User: The target is a DUF3826 domain-containing protein from Sphingobacterium.

Target sequence: MFNNNQKGINYFMPMKRFALLMFLFLSVSMTFSQTEDAYWKTITDRSEKIVAKLALQDQAKQEKAVHIIRDQYYLLNACYSLRDLKIKENTDKSLKEQITQETLQETTNLNQAFVKRLKEVLTDPEVEAVKNGMTYNVYPNTVKAYQDMIPRLTKDEVHMIDSLLYEARDFAMQAESSEKKHAWFGKYKGKINNYLASHGYNLKEEGDKWAARLKK

Starting minibinder: SLLDWLSSNEDNLDGYSDVYVYVSIKFGGDDPDSSQLSDIAELVRDRPEIFGLTDEEAEKIVEAIEEL

Reply: The structures and binding outcomes here are all predictions, with no measured affinities behind them.

User: With the starting binder as parent, what does E10A/I25R/R47N do?

Reply: It brings a large predicted loss. The mutant cannot be placed reliably on the target. Binder Ile25 originally nestles among target Ala145, Tyr146, Met149 and Trp210, so burying a charge there is a plausible cause, though the other substitutions may contribute.

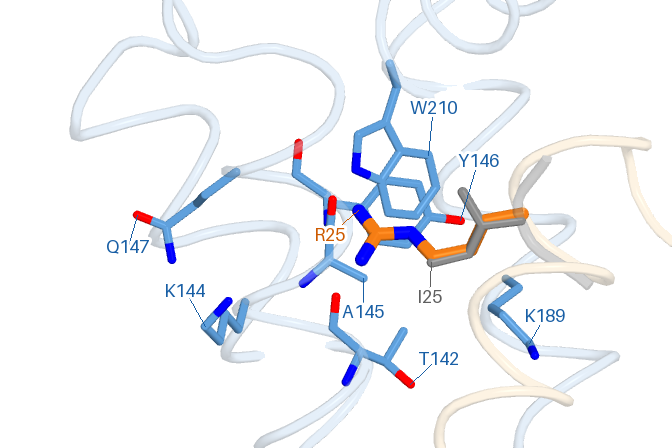
I25R laid onto the parent's pose near target Tyr146 and Trp210, with the old side chain gray, the new orange and target residues blue. The close-ups each come from a single predicted structure, whose polar contacts are dashed; a bond that most other predictions lack is treated as absent in the text.

User: What about I25L/I50R?

Reply: This mutant comes out ahead in the prediction and becomes the parent. Binder Leu25 keeps the hydrophobic pocket occupied, trading target Met149 for Lys189. Binder Arg50 still rests against target Leu214 and adds hydrogen bonds to the Leu214 and Lys216 backbone, while binder Arg47 loses its bond to Leu214. Either substitution could be responsible.

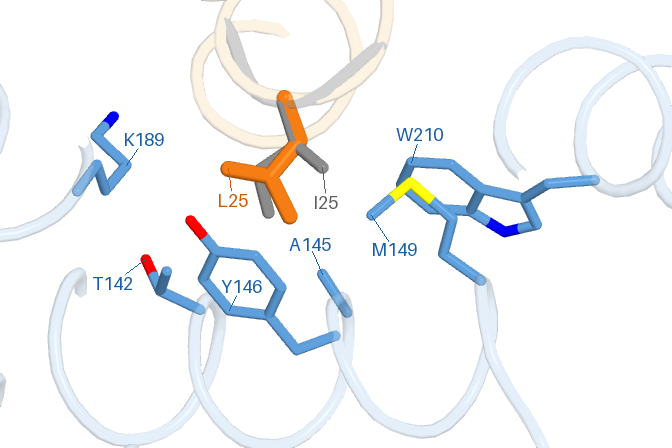
I25L among target Ala145, Tyr146, Met149, Lys189 and Trp210.

User: How does Y20F/Y22W fare?

Reply: Predicted affinity is much lower. Binder Phe20 still meets target His182, and binder Trp22 still meets target Trp210 and Leu214. Binder Asp4 now approaches the like-charged target Glu179, but the contacts leave so large a drop mostly unexplained.

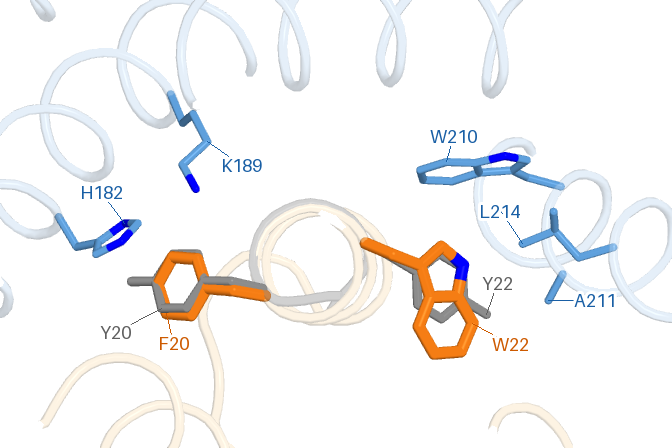
Y20F/Y22W beside target His182, Trp210 and Leu214.

User: And S7A/Y20R/L25V?

Reply: It ranks about level, so the parent stays. Binder Ala7 loses a backbone hydrogen bond to target Ser178, and the shorter Val25 no longer reaches target Ala145 or Lys189. Binder Arg20 gains a hydrogen bond to target His182 but sits near positive Lys189. These effects may cancel.

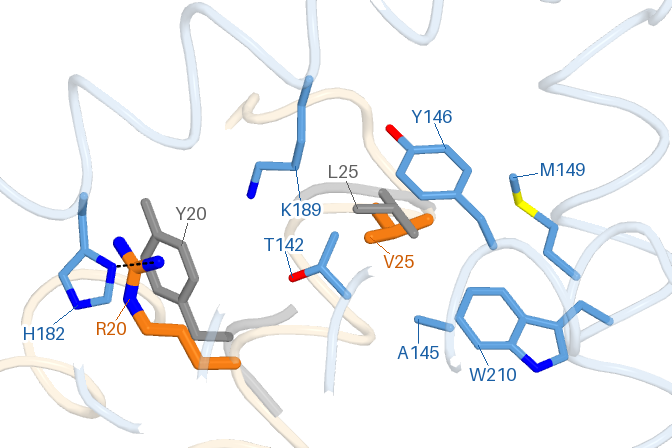
Y20R/L25V with target Tyr146, His182, Lys189 and Trp210.

User: What happens with D18K/K26V?

Reply: There is a predicted gain, and both substitutions carry forward. Binder Lys18 lies against target Asn141, replacing a hydrogen bond. Binder Val26 gives up a salt bridge to target Asp208 and swaps Ala211 for Trp210, while binder Tyr22 and Leu25 gain target Ala211 and Met149, respectively. Closer nonpolar packing may outweigh the lost polar bonds.

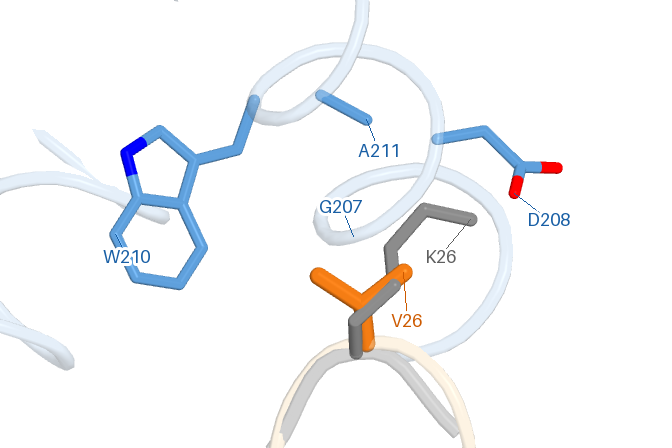
K26V beside target Gly207, Asp208, Trp210 and Ala211.

User: What does E10W/D11Y/Y22L do?

Reply: It ranks far lower, and no dependable binding arrangement emerges. Binder Glu10 and Asp11 have no consistent partners in the parent, whereas Tyr22 covers target Trp210, Ala211 and Leu214. Removing that ring or crowding the loop with aromatics could each be the cause.

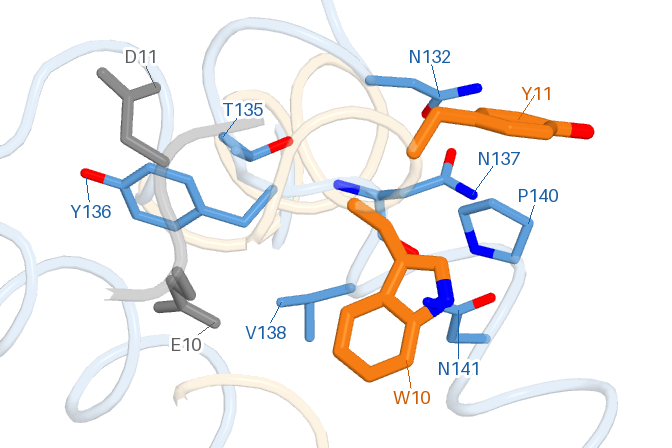
E10W/D11Y laid onto the parent's pose near target Tyr136, Asn137 and Val138.

User: How about E10L/D39H/L43F?

Reply: The mutant falls far behind in the prediction. Binder Leu10 gains contact with target Tyr136, binder His39 only grazes target Lys215 as aspartate does, and binder Phe43 keeps target Leu214 and Lys215. These contacts do not explain the loss.

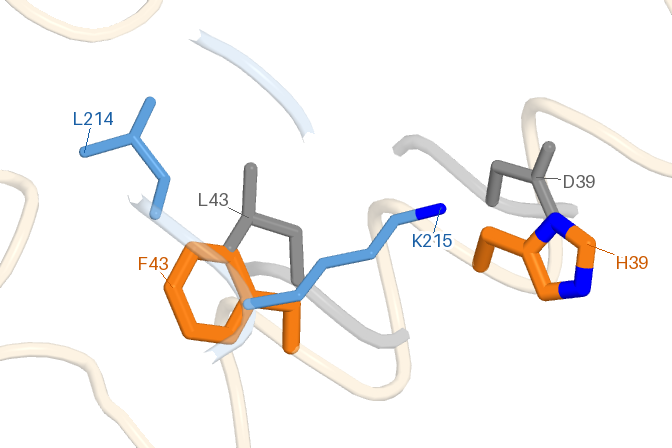
D39H/L43F next to target Leu214 and Lys215.

User: And D14P/V21L?

Reply: The pair is predicted to be very harmful. Binder Leu21 additionally reaches target Ala145, but binder Pro14 loses the hydrogen bond to target Asn141. Binder Ser7, Ser17 and Lys18 also lose contacts. Proline may distort the second helix, or the bulkier leucine may push it away.

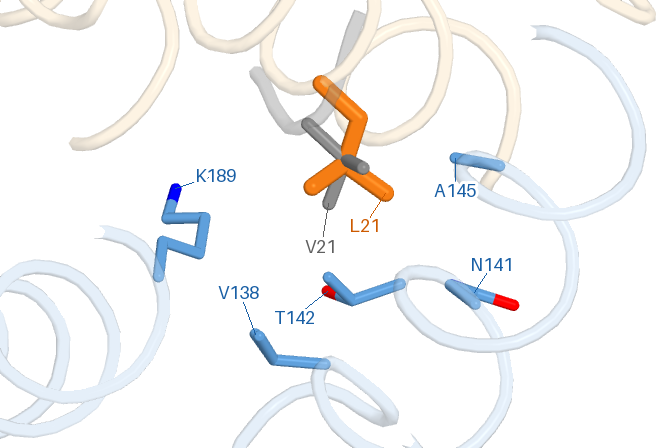
V21L among target Asn141, Thr142 and Ala145.

User: What comes of E10D/V26M?

Reply: A large predicted loss follows. Binder Asp10 hardly engages the target, and Met26 trades target Gly207 for Ala211. Binder Tyr22 loses target Ala211 and binder Leu25 loses target Trp210, suggesting that the longer methionine disturbs its neighbours. A new salt bridge from binder Asp39 to target Lys215 apparently cannot compensate.

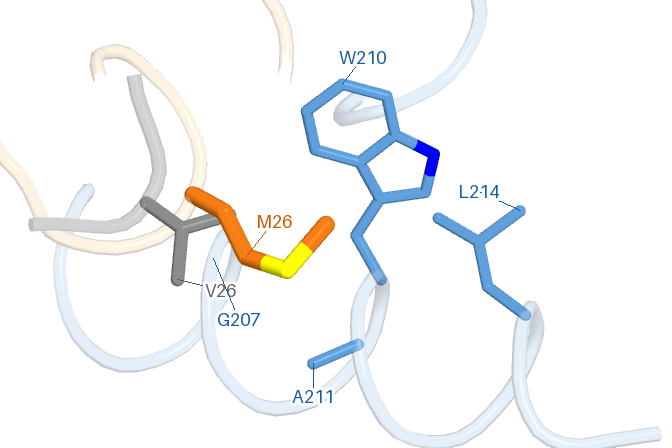
V26M beside target Gly207, Trp210 and Ala211.

User: How does D11Q/V21N compare?

Reply: Its predicted affinity is far lower. Binder Gln11 gains target Tyr136, and binder Asn21 hydrogen-bonds to target Thr142 but loses valine's contact with Asn141. Binder Ser17 also loses its bond to the target backbone. The new bond may not repay the cost of stripping water from asparagine.

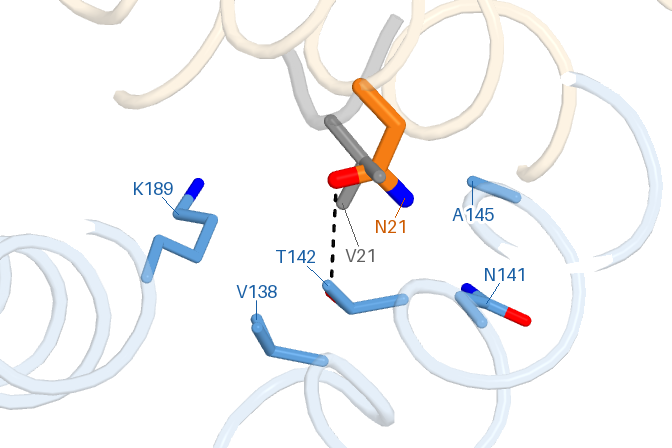
V21N near target Val138, Asn141 and Thr142.

User: What about D39A/R50D?

Reply: It ranks much lower. Binder position 39 stays marginal, while Asp50 loses arginine's hydrogen bonds to the backbone of target Leu214 and Lys216. Aspartate is short and cannot donate to backbone carbonyls, which probably matters here. Binder Leu43 also loses target Lys215.

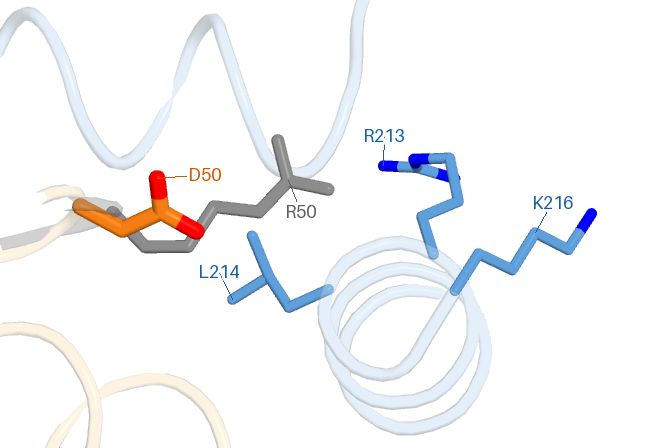
R50D beside target Arg213, Leu214 and Lys216.

User: And S7R/L43M/R47V?

Reply: This combination comes out far behind in the prediction. Binder Met43 keeps leucine's partners, but Arg7 loses the backbone hydrogen bond to target Ser178, and binder Val47 cannot bond to the backbone of target Lys216. Both ends of the interface may loosen, despite a new bond from binder Asn12 to target Lys49.

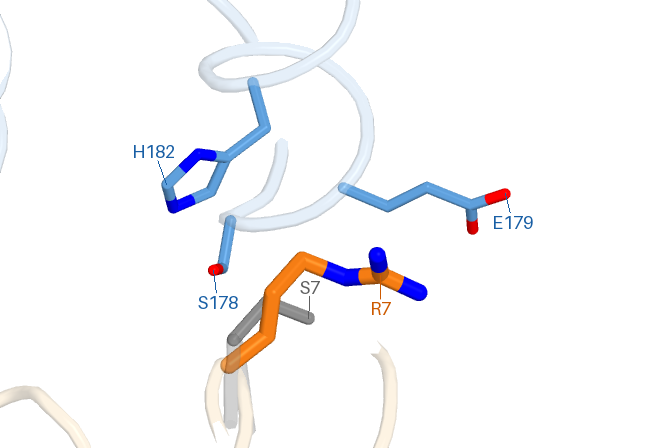
S7R near target Ser178, Glu179 and His182.

User: What does L25V/R50A do?

Reply: Predicted affinity is lower. Binder Val25 retains target Tyr146 and Met149 but loses Ala145, Lys189 and Trp210, and binder Ala50 forfeits both bonds to the target backbone. Since L25V also appears in the earlier level-ranking mutant, losing arginine may matter more, although the parents differ.

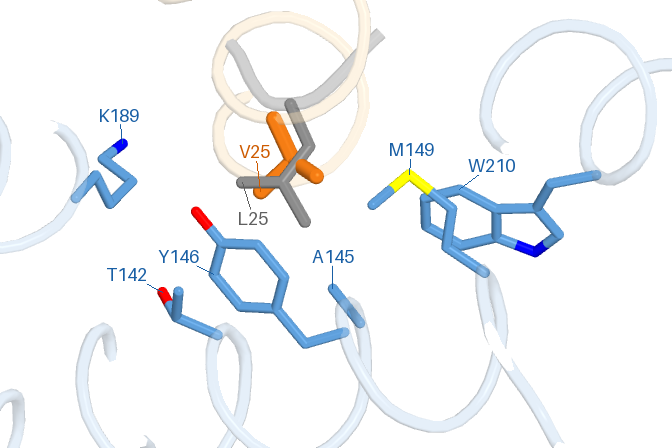
L25V among target Ala145, Tyr146, Met149 and Trp210.

User: How does L25F/R47N/R50I fare?

Reply: The predicted loss is large. Binder Phe25 keeps leucine's partners and adds target Thr142, but binder Val26 shifts from target Trp210 to Ala211. Replacing both arginines also removes their hydrogen bonds to the target backbone, so crowding and lost anchoring are both possible causes.

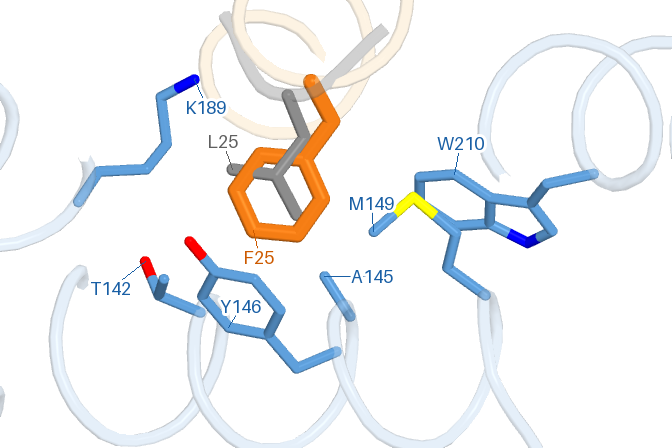
L25F with target Thr142, Tyr146, Met149 and Trp210.

User: And L25F/E49D?

Reply: It also ranks far lower, even with both arginines present. Binder position 49 has no lasting target contact either way, which points toward Phe25. Binder Val26 again loses target Trp210, and binder Val21 loses target Thr142. The ring may win its extra contact by displacing its neighbours.

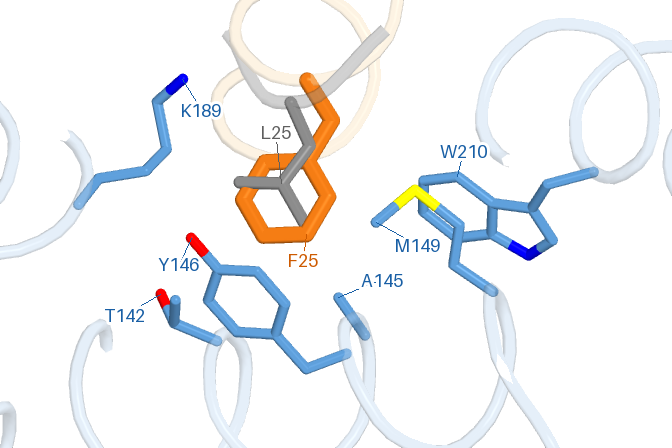
L25F surrounded by target Thr142, Ala145, Lys189 and Trp210.

User: What happens with D14L/L43D?

Reply: It is predicted to be strongly harmful, and the binder shifts position. Binder Leu14 exchanges a hydrogen bond to target Asn141 for packing against Lys53, Tyr136 and Asn137. Binder Asp43 forms a salt bridge with target Lys215 but abandons Leu214. Reversing the polarity of these two sites seems a poor match for the surface.

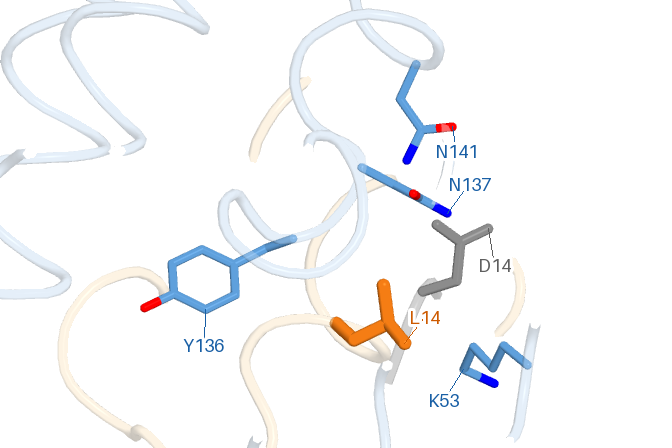
D14L near target Lys53, Tyr136, Asn137 and Asn141.

User: How about S8E/D11E/S17T?

Reply: Predicted affinity is higher, making this the new parent. Binder Glu11 reaches target Arg46 and Tyr136 and forms a salt bridge with Arg46, where the parent's shorter aspartate has no stable partner. Binder Thr17 trades hydrogen bonds to target Tyr136 and Asn141 for packing against Val138, while binder Glu8 makes no persistent contact. Glutamate's reach and threonine's methyl group may both help.

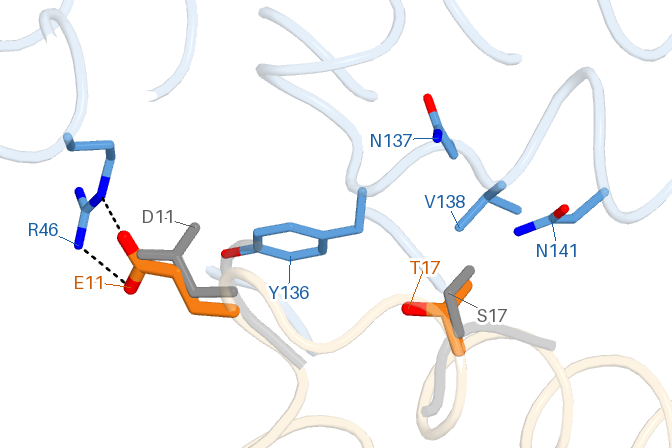
D11E/S17T with target Arg46, Tyr136, Val138 and Asn141.

User: What does L25M/R47I/R50D do?

Reply: It comes out behind in the prediction. Binder Met25 keeps all of leucine's pocket partners. Binder Ile47 leans on target Leu214, but neither it nor binder Asp50 preserves the arginines' hydrogen bonds to the target backbone, the likeliest source of the loss.

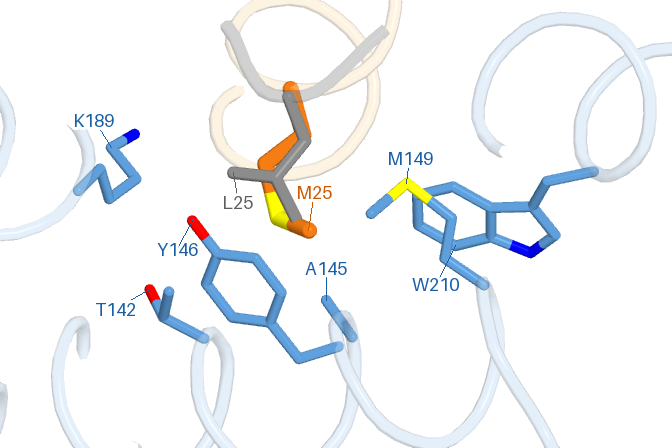
L25M among target Ala145, Tyr146, Met149 and Trp210.

User: Which design ranks highest overall?

Reply: The one combining I25L/I50R, D18K/K26V and S8E/D11E/S17T. Its predicted affinity is far higher than the starting binder's, and its interface is modelled with confidence.

Final sequence: SLLDWLSENEENLDGYTKVYVYVSLVFGGDDPDSSQLSDIAELVRDRPERFGLTDEEAEKIVEAIEEL

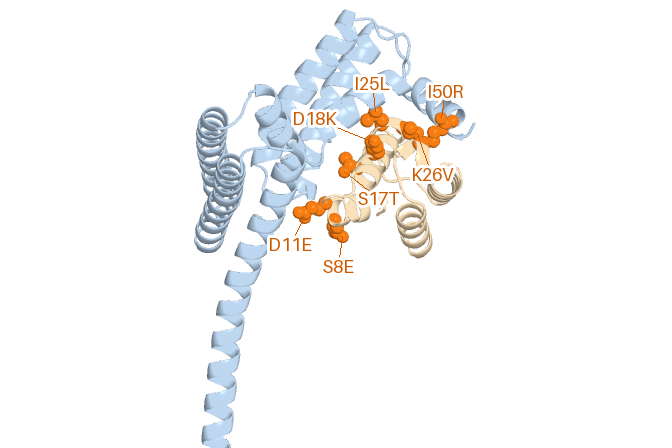
The final complex, with the target pale blue, the binder pale orange and side chains that differ from the start as orange spheres.

User: What does this target want from a binder?

Reply: The predictions favor a closely fitted nonpolar face on the binder's second helix. Leu25 fills the pocket of target Ala145, Tyr146, Met149 and Trp210. Around it, binder Val21 meets target Thr142, binder Tyr22 and Val26 cover target Trp210, and binder Thr17 rests on target Val138.

They also favor polar anchors at both ends. At one, binder Arg47 and Arg50 donate hydrogen bonds to the target backbone around Leu214 and Lys216, beside the nonpolar binder Leu43. At the other, binder Glu11 pairs with target Arg46, binder Asp14 bonds to target Asn137 and Asn141, and binder Ser7 and Glu10 engage target Ser178.

Designs rank lower with arginine or phenylalanine at binder position 25, leucine or asparagine at 21, methionine at 26, or replacements for Asp14, Tyr22, Leu43 or the two arginines. Every mutant combines substitutions, so these single-position preferences remain inferences.